Substitutions in a nanobody modelled against a bacterial anti-sigma factor antagonist

An arginine stands out from one helix of the target, a bacterial anti-sigma factor antagonist, offering a charged tip and a long aliphatic stem beside a patch of leucines and aromatic rings. All structures here are predicted, and every binding outcome is computed from those models rather than measured.

Target sequence: MEILKTEEHGVIILSPDGRLDSNSAPILEQEIGLIDSDDKGHHLLLDFSRVEYISSAGLRVVLKTVKERQTASKAFAVSNMQDHVREVFEISGFDSYVTIHHDTLKAIESFKV

Starting nanobody sequence: QVQLVESGGGLVQAGGSLRLSCAASGRTDDIIYMGWFRQAQGKEREFVATIFTIFDIIYYTNSVKGRFTISRDDATNTVYLQMNSLKPEDTAIYYCAALLLGSPRTVERPEAYNYWGQGTQVTVSS

Folding the sequences together gives this model.
Amino acid sequence: MEILKTEEHGVIILSPDGRLDSNSAPILEQEIGLIDSDDKGHHLLLDFSRVEYISSAGLRVVLKTVKERQTASKAFAVSNMQDHVREVFEISGFDSYVTIHHDTLKAIESFKV
Amino acid sequence: QVQLVESGGGLVQAGGSLRLSCAASGRTDDIIYMGWFRQAQGKEREFVATIFTIFDIIYYTNSVKGRFTISRDDATNTVYLQMNSLKPEDTAIYYCAALLLGSPRTVERPEAYNYWGQGTQVTVSS
């Protein structure tokens, strides 16, 4: 799994490519941990536009990130989910725990307010 | 790939207490819900309680609210069911179950759970 990292307007954007499963979820978790250890107060956005599949292991990484960033008072959201990936969140009821935006620009704007 | 082992069942008088334990082993990192179901003789398996492992959100069936408490020890991957004020109608085989992916709407359904223990008998005499 490759993860593109960019920064815009105080928001770090991680863009994973491919499947978020038990083999790849630790890679994303490690990247998030590196950002959190930097302690610069950046907001975090996961751009899921290229995430084609998510397992329970991938869901755990996302939900764990919500909990950890809430505790640290650092904002976190996910954007650009493909319909079938977003459906996994909705069927699981996890969309009530995770801030989800339809597109990345709206997500970045939401952090400015 | 997940193994669940229950313990703590037995015979108890009405009004008494028991504590059930369920130890999980194997690939436990993927478990989102762990919980308890029970099956009385001649009846369908029914939901008792479950815990959402990430946010510690707990669900109970109405008949056990206020009497049963579910808890989890993350260090040991063990889930407990503290059963107080036991009634003869609580007599059943109690099963531990684990769910990898589910929603609040499905956590009460036995069909949603991926892994099951072998069960432990709880008998409450009047």
């Amino acid at each position: 799994m490759e993860i593109l990292k960019t920064e815009e307007h105080g928001v770090i954007i991680l863009s994973p490519d491919g499947r978020l499963d038990s083999n790849s979820a630790p890679i994303l978790e490690q990247e998030i941990g590196l950002i959190d250890s930097d302690d610069k107060g950046h907001h975090l956005l996961l751009d899921f536009s290229r995430v084609e599949y998510i397992s329970s292991a991938g869901l755990r990484v996302v939900l764990k990130t919500v909990k950890e960033r809430q505790t640290a008072s650092k904002a976190f959201a996910v954007s650009n989910m493909q319909d079938h990936v977003r459906e996994v969140f909705e069927i699981s009821g996890f969309d009530s725990y995770v801030t989800i935006h339809h597109d990345t620009l709206k997500a970045i704007e939401s952090f400015k307010v | 790939q997940v193994q669940l082992v229950e313990s703590g069942g037995g015979l108890v008088q009405a009004g008494g207490s028991l504590r059930l334990s369920c130890a999980a082993s194997g690939r436990t990192d993927d478990i989102i819900y762990m919980g308890w179901f029970r099956q009385a003789q001649g009846k369908e398996r029914e939901f008792v309680a479950t815990i959402f492992t990430i946010f510690d959100i707990i669900y109970y069936t109405n008949s056990v609210k206020g009497r049963f408490t579910i808890s989890r020890d993350d260090a040991t991957n063990t889930v407990y069911l503290q059963m107080n004020s036991l009634k003869p109608e609580d007599t059943a085989i109690y099963y531990c179950a684990a769910l990898l992916l589910g929603s609040p709407r499905t956590v009460e359904r036995p069909e949603a759970y991926n892994y099951w223990g072998q069960g432990t008998q709880v008998t409450v005499s009047s």

Residues are numbered sequentially along each chain, without an antibody numbering scheme. Initially the target's arginine, Arg60, hydrogen-bonds to binder Thr53 and to the backbone of binder Asp29 and Ile31. In the binder's CDR2, Phe52, Ile54, Phe55 and Ile57 cover a surface that includes target Leu63, Val66, Phe94 and Tyr97, while CDR3 reaches target Val88, Ile91 and Ser92. Each round makes substitutions in the parent sequence, meaning the best binder so far.

Round 1 puts tyrosine in place of Ile31 in CDR1 and aspartate in place of Thr53 in CDR2. The pair is computed to be favorable and is carried forward. Position 31 keeps its backbone hydrogen bond to target Arg60, whereas Asp53 gives up threonine's bond and only grazes target Arg60 and Lys67. A negative charge may suit these basic neighbors, but several nearby contacts also shift, and neither substitution is tested alone.

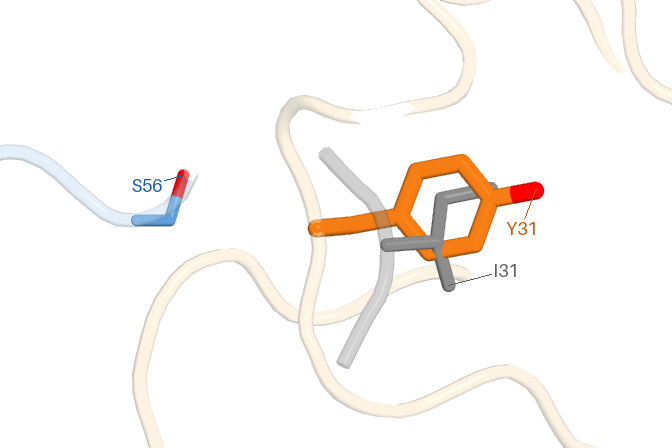
Tyrosine in place of Ile31 near target Ser56, with the old side chain gray, the new one orange and the target blue. Each close-up shows one of several predicted models, with close polar atoms joined by dashes; the text follows the consensus of the predictions, so the two can differ.

Round 2 combines threonine in place of Asp30, valine in place of both Ile32 and Phe52, and methionine in place of Leu101. It scores far below the parent sequence, with no reliable placement on the target. Binder Ile32 and Phe52 both rest on target Phe94 in the parent, so shrinking them together may hollow out the hydrophobic center.

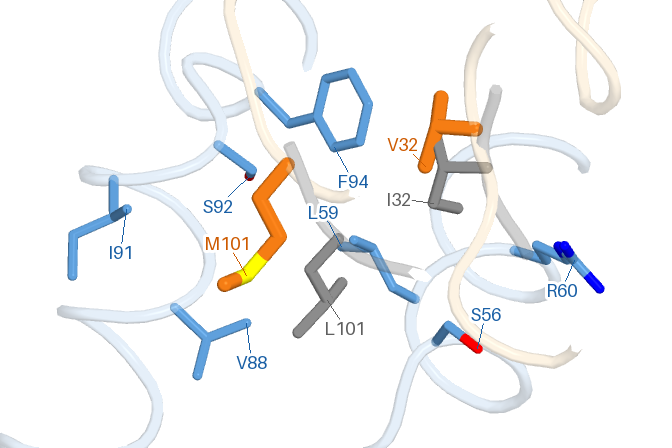
Methionine in place of Leu101 and valine in place of Ile32, with target Leu59, Arg60, Val88 and Phe94.

With asparagine in place of both Phe52 and Asp53, proline in place of Leu100 and isoleucine in place of Ser103, round 3 is predicted to bind far worse. Its binding geometry is uncertain. A small polar amide is probably a poor substitute for the ring that lies against target Leu63 and Phe94, although the other changes may contribute.

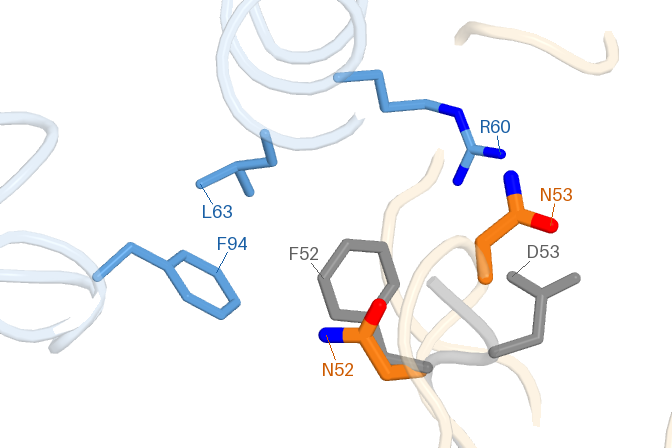
Asparagine in place of Phe52 and Asp53, overlaid on the parent's pose beside target Arg60, Leu63 and Phe94.

Round 4 introduces glutamine in place of Asp29, asparagine in place of Tyr31, lysine in place of Ile54 and isoleucine in place of Phe55. The set is computed to be strongly unfavorable and yields no dependable complex. Binder Ile54 lies against target Arg60, Lys64 and Lys67 in the parent, where another positive charge would plausibly be repelled.

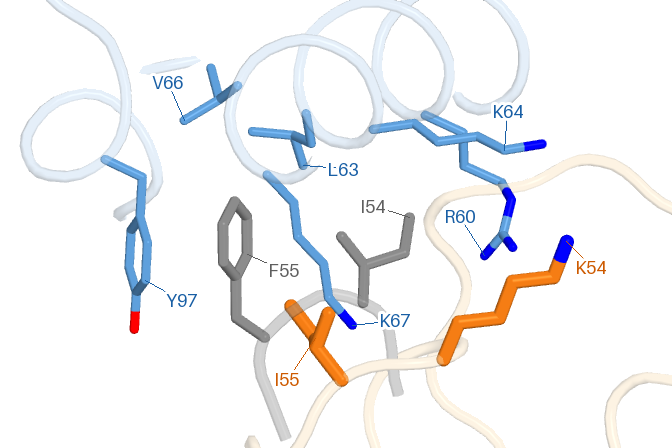
Isoleucine in place of Phe55 and lysine in place of Ile54, overlaid on the parent's pose near target Arg60, Leu63, Lys64, Lys67 and Tyr97.

In round 5, phenylalanine in place of Tyr31, isoleucine in place of Phe55, valine in place of Ile57 and leucine in place of Pro104 together score far below the parent sequence. The model cannot place this binder with confidence. The parent's Phe55 spans target Leu63, Val66, Lys67 and Tyr97, and its Ile57 also meets Tyr97, so smaller side chains may leave this patch poorly covered.

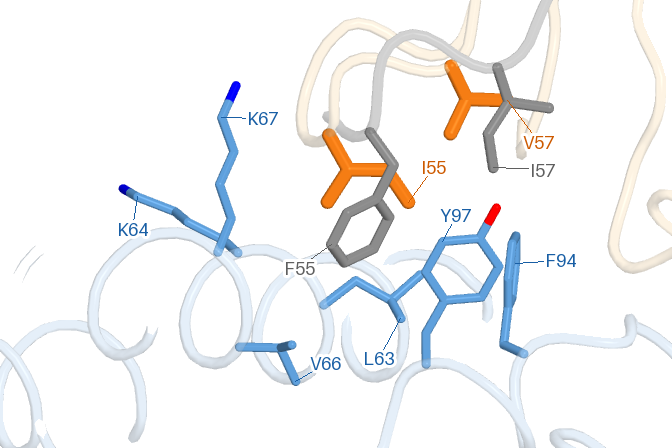
Isoleucine in place of Phe55 and valine in place of Ile57, with target Leu63, Val66, Lys67 and Tyr97.

Round 6 tests histidine in place of Asp30, leucine in place of Tyr33, arginine in place of Ile57 and serine in place of Pro104. Predicted binding is much worse, and no clear arrangement emerges. Possible costs include losing binder Asp30's hydrogen bond to target Ser22 and disturbing the packing of binder Tyr33 and Ile57 on target Phe94 and Tyr97, respectively.

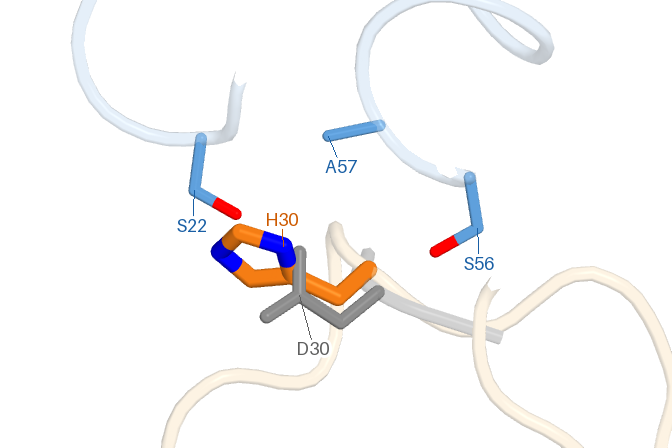
Histidine in place of Asp30, overlaid on the parent's pose near target Ser22, Ser56 and Ala57.

Round 7, glycine in place of Asp29 in CDR1, scores above the parent sequence and replaces it. Both residues only brush target Ala57 and Arg60. Elsewhere, binder Tyr33 leaves target Phe94, and binder Ile54 loses its backbone hydrogen bond to target Lys67. The contacts do not explain the gain.

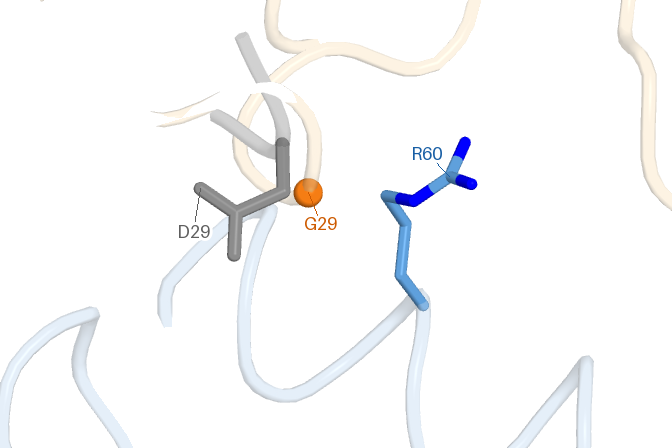
Glycine in place of Asp29, with target Arg60.

Phenylalanine in place of Ile32 and leucine in place of Phe52 make up round 8, which is computed to be unfavorable. The new CDR1 ring retains target Arg60 and Phe94 and adds Ser56, Leu59 and Leu63. Binder Leu52 keeps target Phe94 but trades Leu63 for Tyr97, and binder Asp30 loses its backbone bond to target Ser56. Wider contact at one position thus need not improve the whole interface.

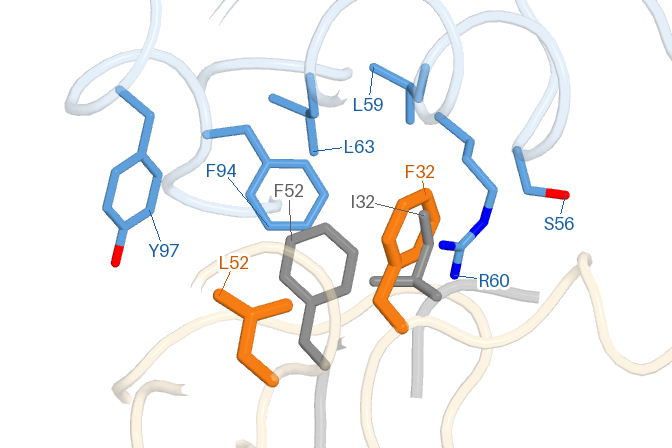
Phenylalanine in place of Ile32 and leucine in place of Phe52, with target Leu59, Arg60, Leu63, Phe94 and Tyr97.

Round 9 has leucine in place of Tyr31 and threonine in place of Phe52, and is predicted to bind far worse. Position 31 still bonds to target Arg60 through its backbone. Binder Thr52, however, loses target Leu63 and scarcely reaches Phe94, making lost hydrophobic packing the likelier cause.

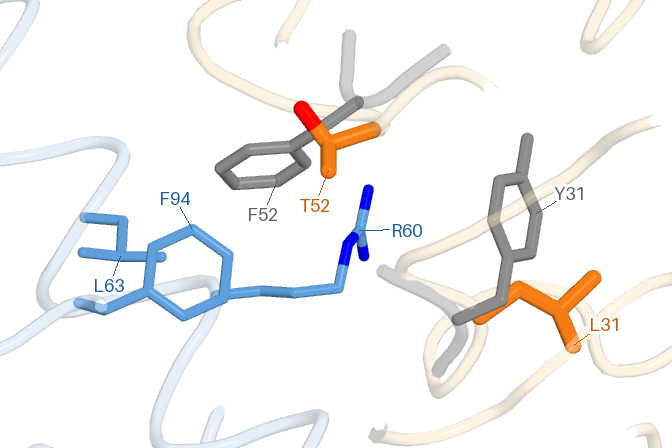
Threonine in place of Phe52 and leucine in place of Tyr31, with target Arg60, Leu63 and Phe94.

In round 10, lysine in place of Gly29 and glutamate in place of Asp30 score about level with the parent sequence, which is retained. Position 29 remains at the fringe. The longer glutamate hydrogen-bonds to and packs against target Ser22, but binder Arg27 loses its contact there, perhaps an even exchange.

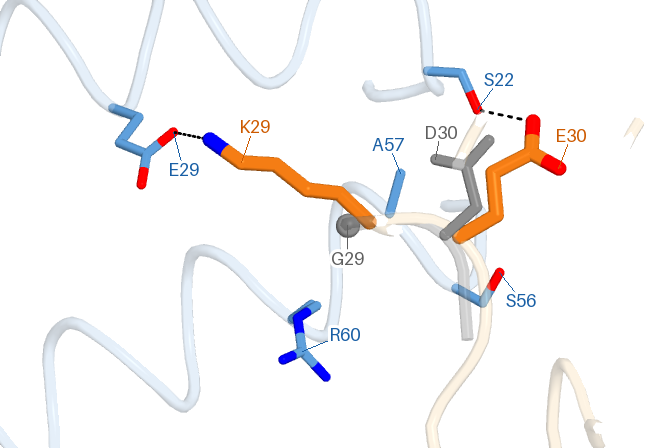
Glutamate in place of Asp30 and lysine in place of Gly29, with target Ser22, Ser56, Ala57 and Arg60.

Round 11 puts aspartate in place of Gly29, isoleucine in place of Tyr31, threonine in place of Asp53 and glycine in place of Asp56. It is computed to be strongly unfavorable, with no trustworthy complex. Threonine cannot form the salt bridge that binder Asp53 now makes with target Arg60. Yet only Gly56 distinguishes this variant from the starting design, suggesting that binder Asp56 matters despite lacking a steady contact, perhaps through charge or loop shape.

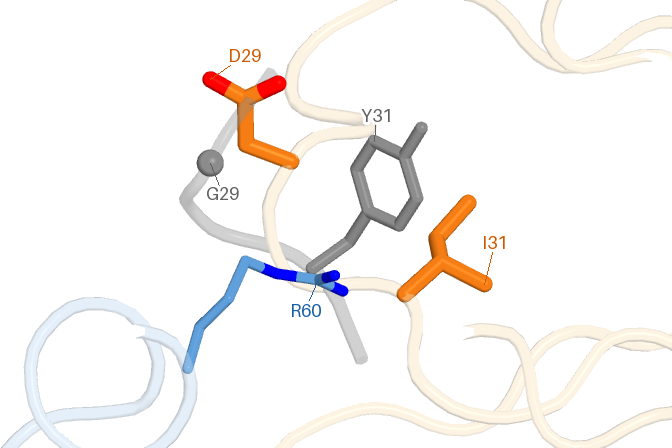
Aspartate in place of Gly29 and isoleucine in place of Tyr31, with target Arg60.

Round 12 alters CDR3 with proline in place of Leu100 and serine in place of Arg105, and scores below the parent sequence. Position 100 still skims target Ser56, and position 105 still has no consistent partner, so the contacts leave the decline unexplained.

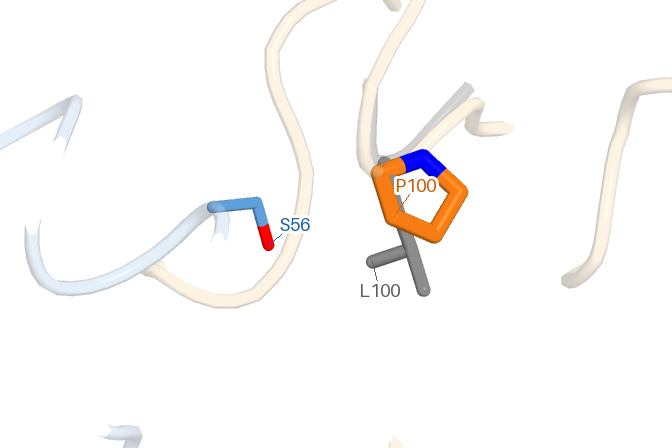
Proline in place of Leu100, with target Ser56.

Isoleucine in place of Phe52, alone in round 13, is predicted to bind far worse. It keeps target Phe94 but loses Leu63, and a restored backbone bond from binder Ile54 to target Lys67 does not compensate. Hydrophobicity alone appears insufficient at this CDR2 position, which seems to need the reach and flat face of a phenyl ring.

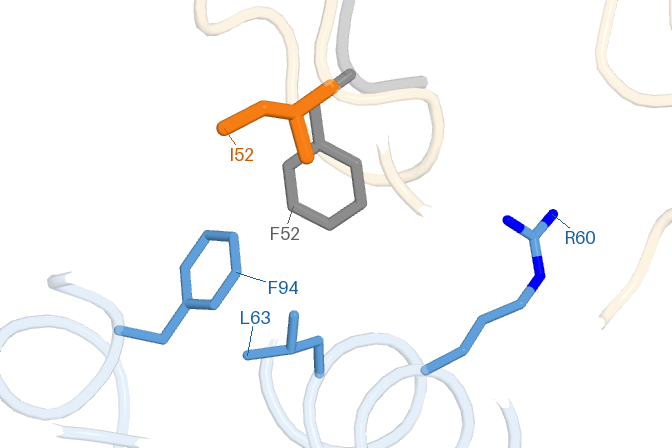
Isoleucine in place of Phe52, with target Arg60, Leu63 and Phe94.

Round 14 brings glycine in place of Thr28, phenylalanine in place of Leu100, proline in place of Gly102 and threonine in place of Pro104. The combination is computed to be unfavorable. Binder Phe100 and Pro102 turn glancing contacts into packing against target Ser56 and Ser92, respectively, while binder Arg27 leaves target Ser22. Changing glycines and prolines may strain the loops enough to outweigh the added contact.

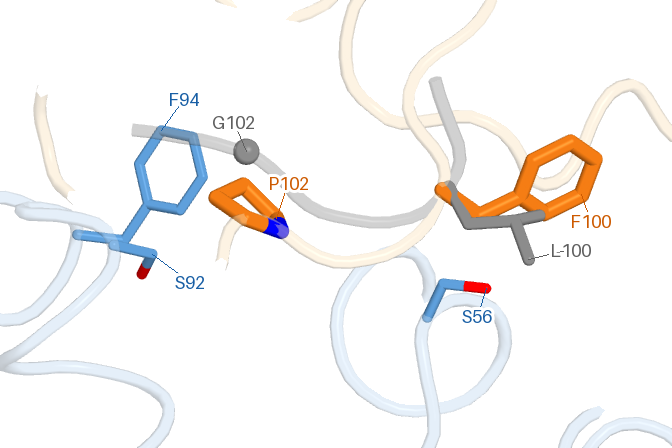
Proline in place of Gly102 and phenylalanine in place of Leu100, with target Ser56, Ser92 and Phe94.

Round 15, tryptophan in place of Ile32, scores far below the parent sequence and cannot be positioned reliably. The isoleucine fits against target Arg60 and Phe94, where a two-ring side chain is probably too bulky.

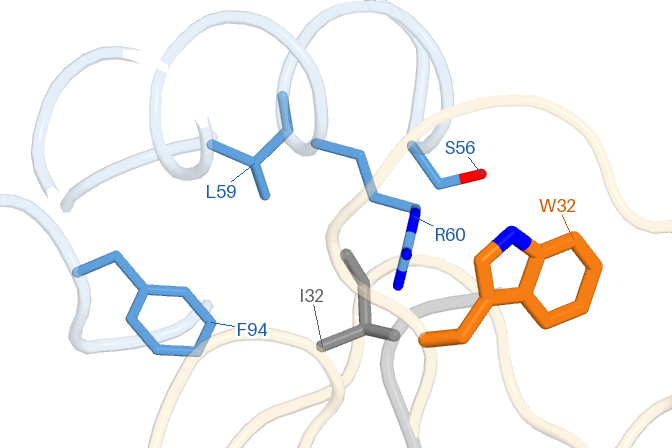
Tryptophan in place of Ile32, overlaid on the parent's pose near target Ser56, Leu59, Arg60 and Phe94.

With tryptophan in place of Phe55 and histidine in place of Gly102, round 16 is predicted to bind much worse. No convincing complex results. Either enlargement could cause crowding, the first against target Leu63, Val66, Lys67 and Tyr97, the second beside target Ser92.

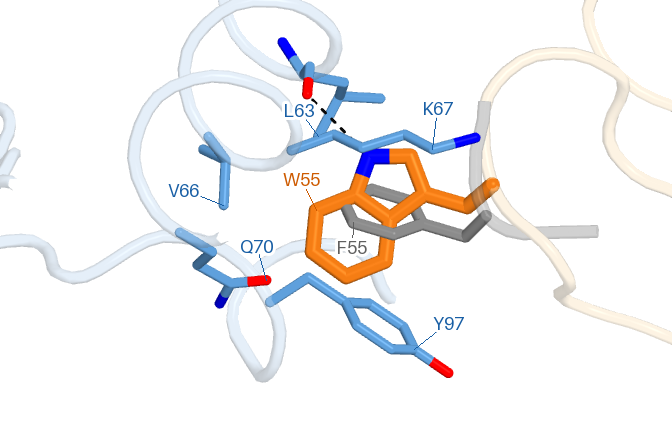
Tryptophan in place of Phe55, with target Leu63, Val66, Lys67 and Tyr97.

Round 17 pairs aspartate in place of Gly29 with histidine in place of Phe52. It is computed to be strongly unfavorable, and its orientation is unresolved. Earlier parents accommodate Asp29, so suspicion falls on histidine, whose smaller, polar ring would poorly match target Leu63 and Phe94.

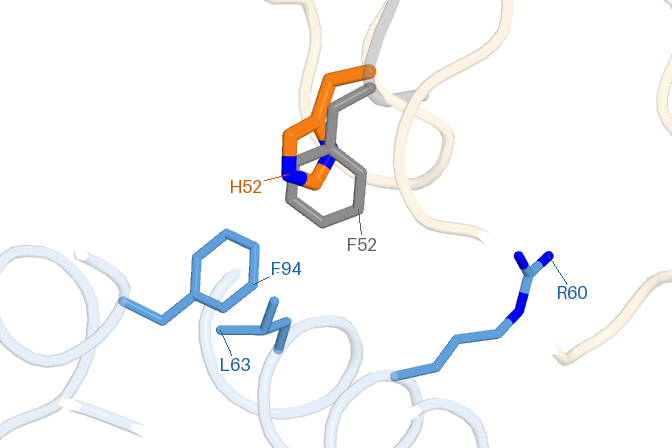
Histidine in place of Phe52, with target Arg60, Leu63 and Phe94.

Round 18 combines aspartate in place of Gly29, phenylalanine in place of both Ile32 and Leu101, and leucine in place of Ala112. It is predicted to bind better and is kept. Binder Phe32 extends beyond target Arg60 and Phe94 to Ser56, Leu59 and Leu63, while binder Phe101 in CDR3 keeps target Ser92 and adds Leu59 and Phe94. Binder Asp29 packs against target Ala57 and takes over from binder Asp30 in making a backbone bond to target Ser56. Binder Asp56 gains a salt bridge to target Lys67, and position 112 has no steady contact. The new rings plausibly complete a hydrophobic cluster with binder Phe52, which round 8 lacks, but no single substitution can be credited.

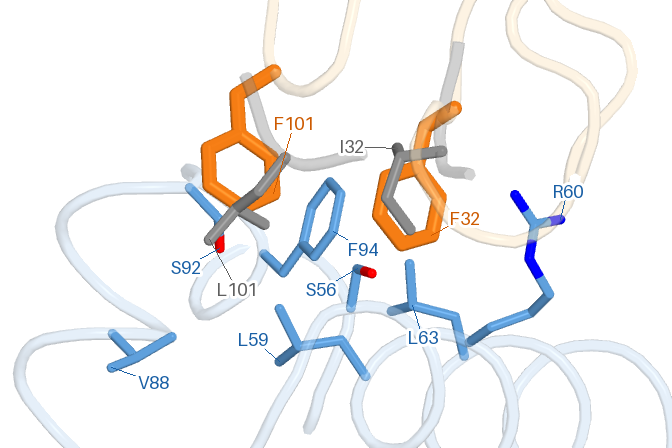
Phenylalanine in place of Ile32 and Leu101, with target Ser56, Leu59, Arg60, Leu63, Ser92 and Phe94.

The round 18 design is the best overall and scores far above the start, with a moderately confident predicted interface. It carries Tyr31 and Asp53 from round 1, together with Phe32, Phe101 and Leu112, while position 29 is back to its original aspartate.

Final nanobody sequence: QVQLVESGGGLVQAGGSLRLSCAASGRTDDYFYMGWFRQAQGKEREFVATIFDIFDIIYYTNSVKGRFTISRDDATNTVYLQMNSLKPEDTAIYYCAALLFGSPRTVERPELYNYWGQGTQVTVSS

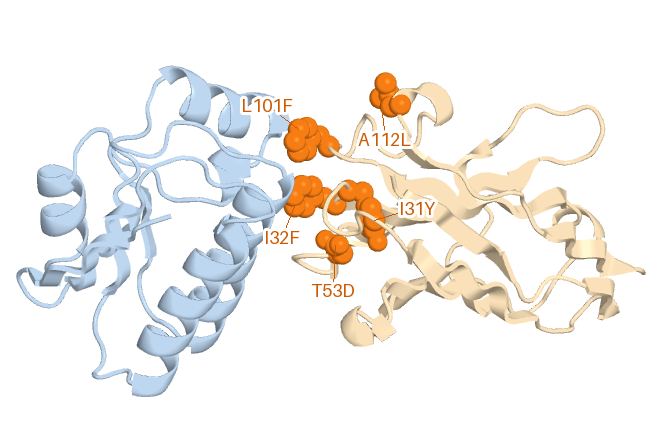
The final complex, with the target pale blue, the binder pale orange and side chains that differ from the start shown as orange spheres.

The predictions favor phenylalanines at binder positions 32, 52 and 101 around target Phe94, with another at 55 against target Val66, Lys67 and Tyr97. Support is firmest at position 52, where every variant lacking phenylalanine scores below its parent. Around this center, the favored binder lays Ile54 along target Arg60, Leu63 and Lys64, bonds to target Ser56 and Arg60 through the CDR1 backbone, and pairs Asp53 and Asp56 with target Arg60 and Lys67, respectively. The predictions argue against smaller or polar residues at 52, tryptophan at 32 and glycine at 56. With less certainty, because the substitutions come in groups, they also disfavor lysine at 54, isoleucine or tryptophan at 55, and new prolines in CDR3.